The target is an HTH LytTR-type domain-containing protein from Bacillota.

Target sequence: MKVYIEKGKSEETEVYVYYKKMDKETKDLIDYVNQRIQTVVGYQNDRIHRILIKDIYYIEYVDEKTFLYLDHDVYLSHKKLYEWEKLLEESSFIRINKSTILNIHYLKSVRPLLSGRMEAKLMNGEHLIINRHYLSAFKKKFGL

Starting minibinder sequence: DEELTEEQAETYMRKLAVFLEAMYARVDEMRASGGVSEEEIAAFMMRARRAFHKQVDAEEAEEAERRRRQ

Computed backbone of the complex, before any changes:
């Protein structure tokens, strides 16, 4: 992969991706860039917030509601988990159990637990469980 | 990357179960009192889980250090 760096005239940094074949490496680069500019809506204390996708650590369905977990903040989402899964298809986000979609960019480490499950430690100090059913897909995306 | 022994994993899961029971009991109280949104409850649970795991991580690190001295 070649990188070209030029000082532009715009106040805003611009990214151009030139490719011959849309391979995994190119898709991962585009996903990285898009997560830093794309926003979604979240609700907190009856206020509407725009949230950068890159700031979401994980998404969890609990108590009949969907929540967006950031470093220190939690927002309510009106999107259901399957809508999030579709929106974040082919990104760093992956389903790790029936209720949770994890952004692997914030994964610090993993270790085995009982019954073929794994414990995922996140960079913000949270721990999540990767269920056996989702483990194969998780290992493939994480590069294990 | 050290794999837990079966005994260590059982200890962790037991501690987690006790913590979760206490946390959800507190959540029930918060809901009964009213005036607390679900995202506020979720934020409380996130803080509680982080505090629990910070303590567990410290205990595991202290135990691992102790074993290296033996």

All structures and outcomes here come from computation, and none was measured experimentally.

The first mutant carries the binder replacement E39K and scores far below the starting design. The original glutamate, on helix 2, rests against target Q44 and hydrogen-bonds to the backbone of target N45. With lysine, the binder cannot be placed reliably, so there are no new contacts to compare. A positive charge may be unwelcome here, but that is an inference. The starting design remains the running best.

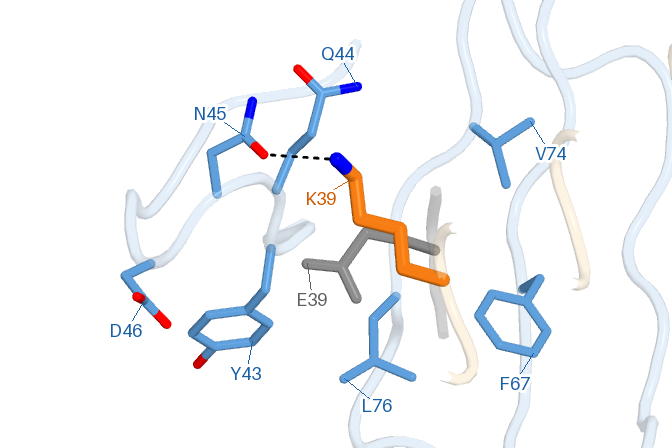
E39K near target Q44, N45, F67, V74 and L76, with the old side chain in gray, the new one in orange and target residues in blue. These views use one predicted model apiece and draw its polar contacts as dashes; some don't hold up in repeat predictions, and the text doesn't count them.

With L4I+R31A+A43T, the modelled interaction gets much weaker. On helix 1, I4 keeps the leucine's contact with target R111, but A31 gives up the salt bridge to target D63. On helix 2, T43 only grazes target V74, against which alanine sat snugly, and binder R50 loses its hydrogen bond to target H72. The missing charge pair is a plausible cause, although the three replacements cannot be separated.

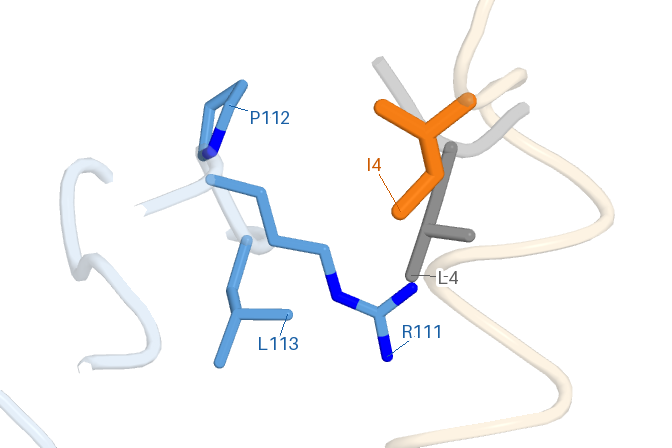
L4I beside target R111, P112 and L113.

A43Q is predicted to be neutral. Glutamine preserves the contact with target V74, and its amide reaches the backbone of target H72 and V74 to form hydrogen bonds. Meanwhile binder E39 trades its bond to target N45 for contact with target L76. New hydrogen bonds need not bring a net gain, since the groups involved must first give up water. The running best stays as it is.

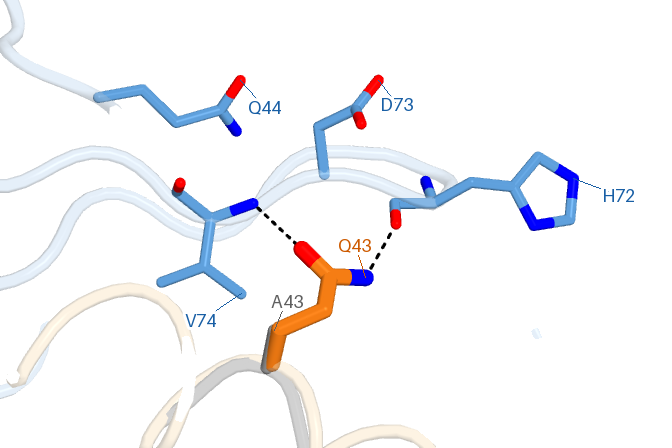
A43Q with target Q44, H72, D73 and V74.

Predicted binding is reduced by E39M. Methionine keeps the contact with target Q44 and spreads over target F67, V74, Y75 and L76, a largely hydrophobic patch of strand residues. However, the hydrogen bond to target N45 disappears, and binder A43 loses touch with target V74. The chemistry looks well matched, so perhaps this long, flexible side chain fits only at its neighbor's expense.

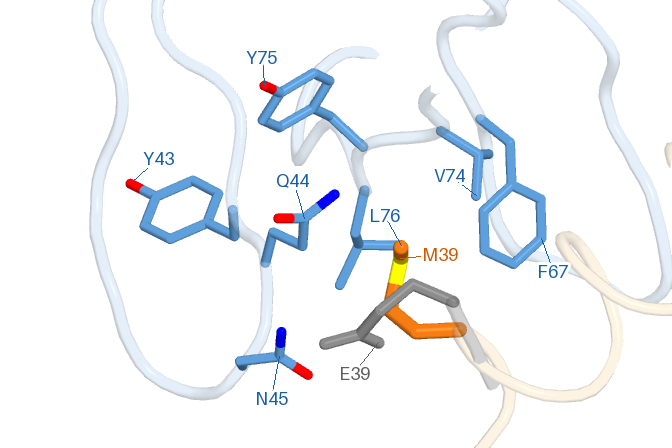
E39M among target Q44, N45, F67, V74, Y75 and L76.

H53F scores about level with the running best. On helix 2, phenylalanine lies against target H127 as histidine did, and also meets target E126. Binder Y12 gains a hydrogen bond to target H127, binder R50 exchanges its bond to target H72 for a salt bridge to target D71, and binder M46 leaves target E126. These gains and losses may simply cancel.

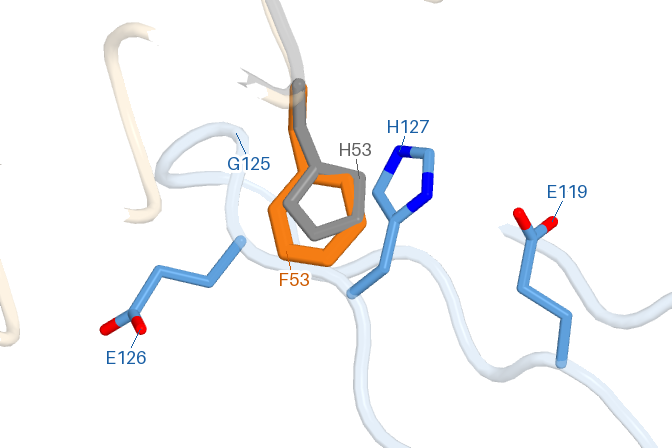
H53F next to target E119, G125, E126 and H127.

M13I leaves predicted binding essentially unchanged. The methionine, on helix 1, only brushes target L113 and R117, whereas isoleucine settles against target L114. Pairing aliphatic side chains is chemically reasonable, but it brings no clear advantage here, and the replacement is not kept.

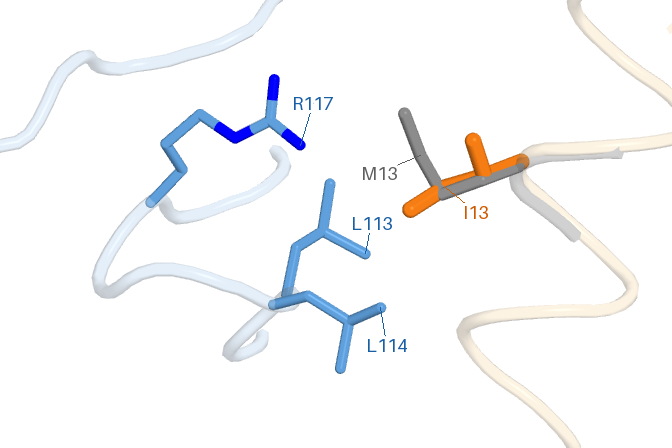
M13I alongside target L113, L114 and R117.

The combination A9S+E38I+E60I is expected to hurt. S9, on helix 1, retains alanine's contact with target L114. On helix 2, I38 removes a negative charge from the vicinity of target D63 and adds target L76 to its contacts with target K65 and F67. I60, though, cannot form the glutamate's salt bridge to target R111. That loss, or a polar serine beside a leucine, may outweigh whatever position 38 gains.

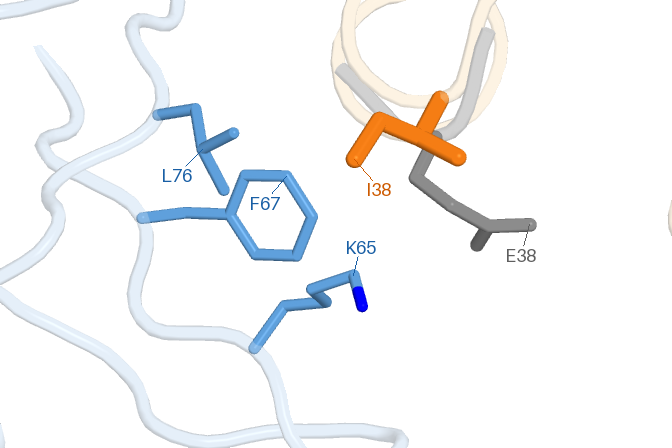
E38I facing target K65, F67 and L76.

M13L is predicted to be beneficial and becomes the running best. Leucine exchanges methionine's glancing contacts with target L113 and R117 for firmer contact with target L114. Isoleucine reached the same partner without benefit, so the contacts alone do not explain the difference. Leucine branches farther from the backbone and generally suits a helix better, which may matter here.

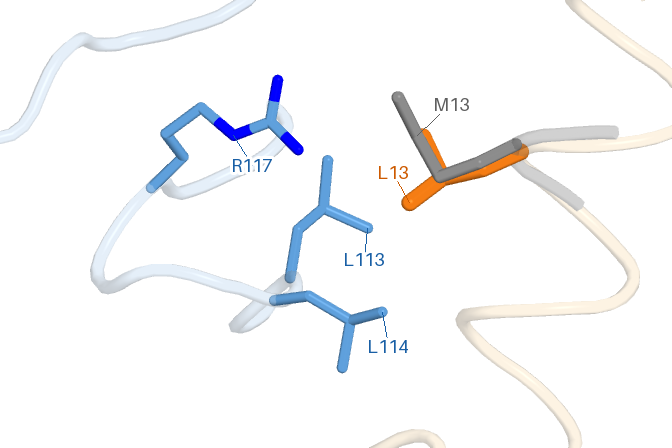
M13L alongside target L113, L114 and R117.

Adding E10R+A43Q+R50K makes the modelled interaction stronger, and all three are carried forward with L13. R10, on helix 1, leans on target L114 as glutamate did. Q43 again hydrogen-bonds to the backbone of target H72 and V74. On helix 2, K50 keeps arginine's bond to the backbone of target D71 and its contacts with target N124 and E126, but drops the bonds to target H72 and N124. A43Q alone was neutral in the starting design, so the gain may come from the other replacements or from the combination.

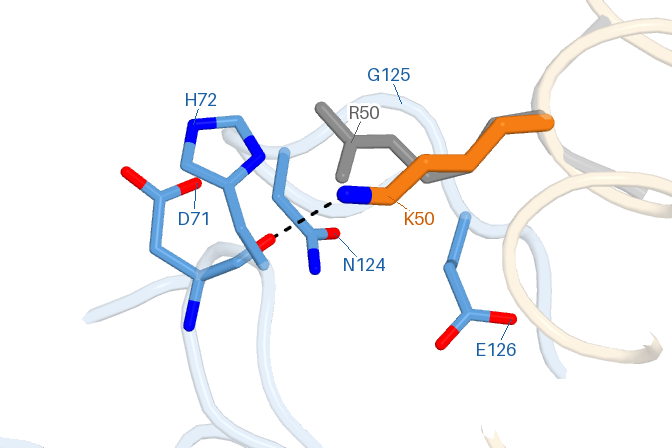
R50K with target D71, H72, N124 and E126.

L4G+Y12L+R31H is predicted to be strongly deleterious. In the running best, these helix 1 positions supply contact with target R111, a hydrogen bond to target E119 and the salt bridge to target D63, respectively. No dependable bound arrangement emerges for the mutant, so any explanation rests on chemistry. Glycine tends to loosen a helix, leucine lacks tyrosine's hydroxyl, and histidine is shorter than arginine and mostly uncharged.

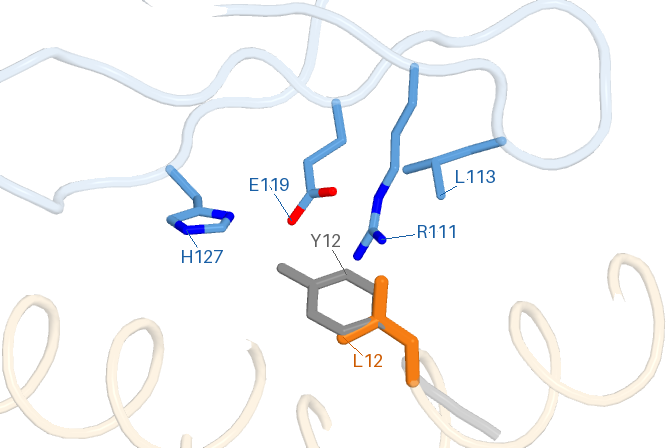
Y12L, laid onto the earlier design's pose, near target R111, L113, E119 and H127.

The mutant E6V+R31H+H53N scores far below the running best. V6, on helix 1, scarcely reaches target L114, where glutamate made contact. N53 stays against target H127 and adds a hydrogen bond to the backbone of target G125. H31 loses the salt bridge to target D63 and finds no lasting partner. Another large drop accompanying the removal of R31 suggests that this bridge matters, without isolating it.

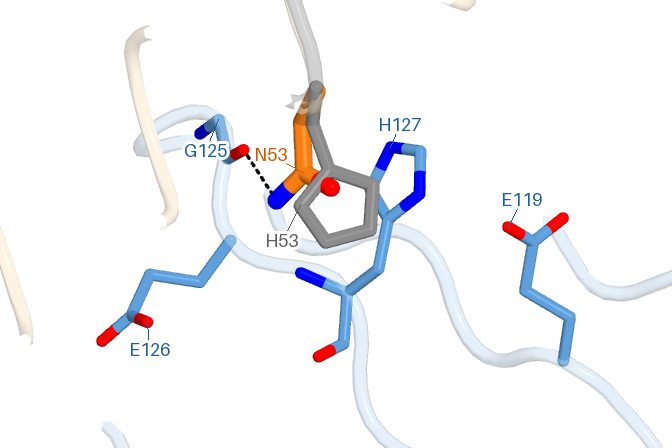
H53N beside target G125, E126 and H127.

With A9Q+A42Q+D57E, predicted binding is reduced. Q9 adds contact with target L113 and a hydrogen bond to the backbone of target L114. On helix 2, Q42 remains against target F67 and V74 while bonding to target Y69, and E57 keeps the salt bridge to target K121 while bonding to target H127. These additions do not account for the decline. Larger polar groups may sit poorly where alanines met hydrophobic surfaces, and binder E38 also comes close to the like charge of target D63.

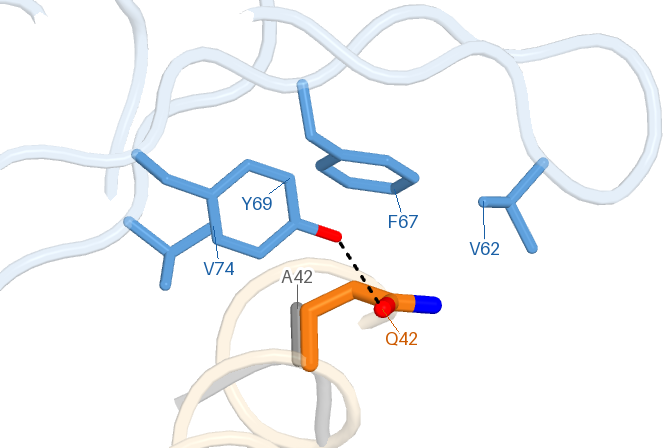
A42Q among target V62, F67, Y69 and V74.

E6N+M46R+H53F makes the modelled interaction much weaker. N6 and F53 maintain contact with target L114 and H127, respectively. M46, on helix 2, lay across target Y69, H72, D73, V74 and E126. Arginine abandons target H72 through V74, bonds to the backbone of target L70 and forms a salt bridge with target E126, while binder R49 loses its own bridge to that residue. Since H53F alone was neutral earlier, a charge at position 46 is a reasonable suspect, though N6 is not excluded.

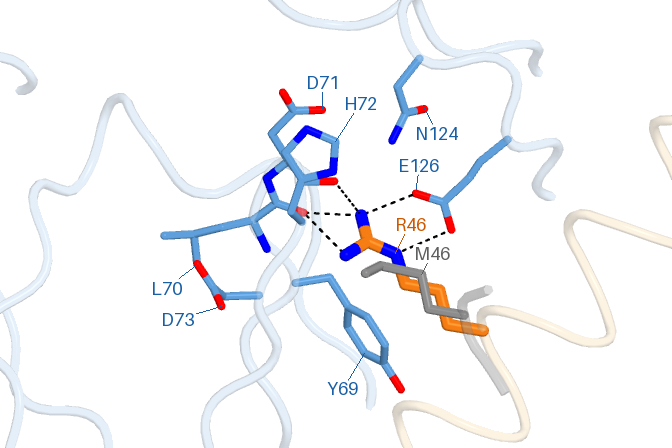
M46R surrounded by target Y69, L70, H72, D73 and E126.

K50V is predicted to be neutral, and the running best keeps its lysine. Valine cannot make the hydrogen bond to the backbone of target D71 and only skims target N124, G125 and E126. Binder R10 also slips off target L114. Losing these interactions at so little cost suggests that position 50 contributes less than its contacts imply.

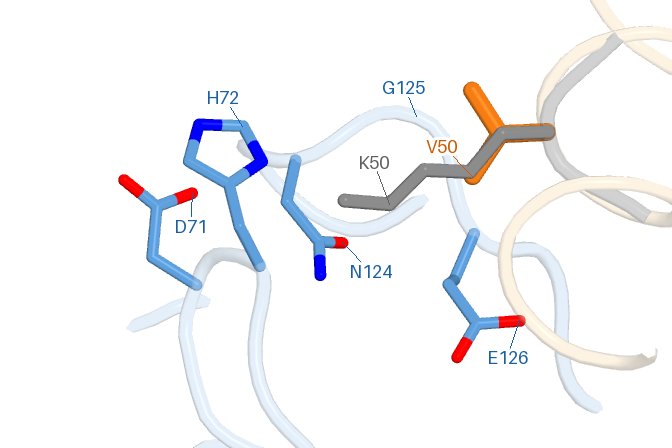
K50V near target D71, N124, G125 and E126.

A42Q+Q43R+R49F is expected to hurt badly. In the running best, A42 sits against target F67 and V74, Q43 bonds to the target backbone, and R49, also on helix 2, hydrogen-bonds to target Y58 and pairs with target E126. The mutant's placement is too uncertain to reveal new contacts. Phenylalanine can reproduce neither of arginine's polar interactions, and added bulk at positions 42 and 43 may compound the problem.

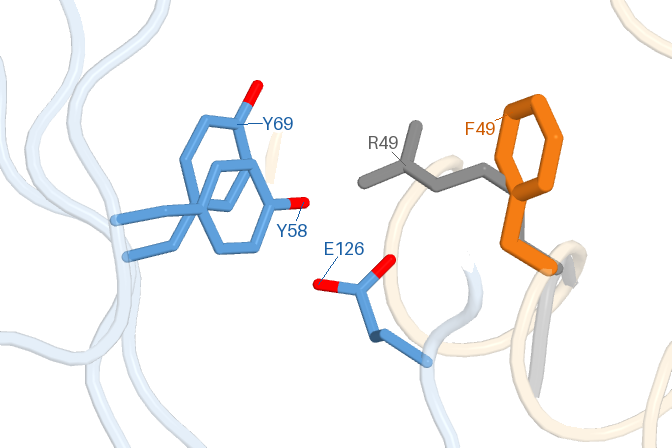
R49F, overlaid on the earlier design's pose, with target Y58, Y69 and E126.

For R31Y+E39Y+M46I, predicted binding is sharply reduced. Y31 touches target D63 but has no charge to pair with it. Y39 stays by target Q44 and shifts from target L76 to V74. Of methionine's broad footprint, I46 retains only target Y69. Binder Q43 also loses its bonds to the target backbone, and binder R49 its bridge to target E126. Extra contacts from binder L13 and L16 apparently cannot compensate, and no single replacement can be blamed.

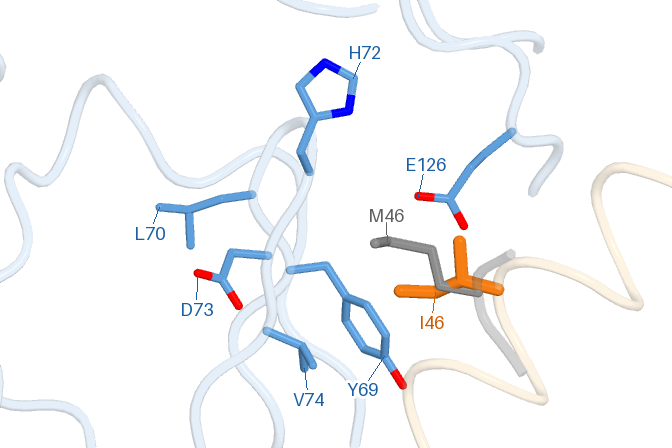
M46I amid target Y69, H72, D73, V74 and E126.

E39I scores above the running best and takes its place. Glutamate touched target Q44 and L76, whereas isoleucine covers target F67, V74, Y75 and L76. Binder Q43 swaps its backbone partners for a hydrogen bond to target D73, and binder L4 parts from target R111. Hydrophobicity alone is an incomplete explanation, because methionine reached this same patch and was predicted to hurt. Isoleucine's compact, branched shape may fit better, although the two were tried in different backgrounds.

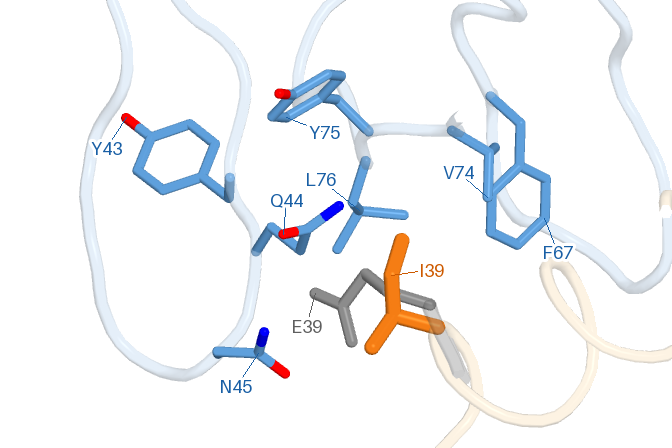
E39I among target Q44, F67, V74, Y75 and L76.

The overall best design carries E10R+M13L+E39I+A43Q+R50K. It scores far above the starting design, and its interface is predicted with confidence.

Final sequence: DEELTEEQARTYLRKLAVFLEAMYARVDEMRASGGVSEIEIAQFMMRARKAFHKQVDAEEAEEAERRRRQ

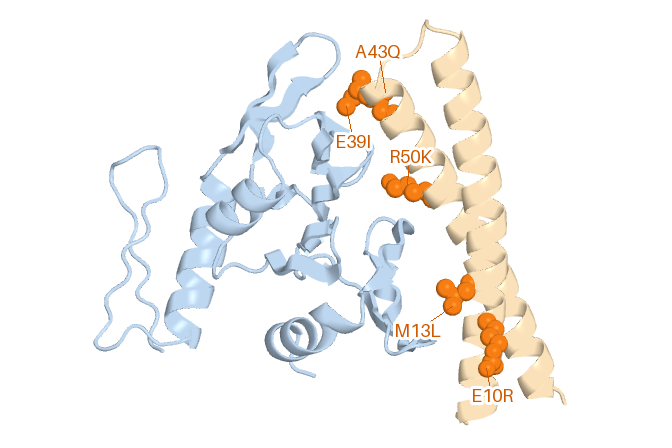
The whole final complex, with the target in pale blue, the binder in pale orange and side chains that differ from the start as orange spheres.

Against this target, the predictions favor well-shaped hydrophobic side chains at two sites: leucine at binder position 13 against target L114, and isoleucine at 39 against target F67, V74, Y75 and L76. These are the gains traced to single replacements, and similar side chains did not reproduce them. Evidence from combined replacements also favors small alanines at 9 and 42, and a flexible, uncharged methionine at 46 beside target Y69.

Around these contacts, the predictions favor keeping binder R31 paired with target D63, binder R49 with target Y58 and E126, and binder Y12 with target E119, although none was tested alone. The best design also retains acidic side chains at 57 and 60, opposite target K121 and R111. Other binder positions appear more tolerant: 43 accepts alanine or glutamine, 50 lysine or valine, and 53 histidine or phenylalanine.

The predictions argue against lysine or methionine at 39 and, less certainly, against glutamine at 42, arginine or isoleucine at 46, and removing the arginines at 31 and 49. They also caution against choosing a replacement merely because it adds contacts or hydrogen bonds.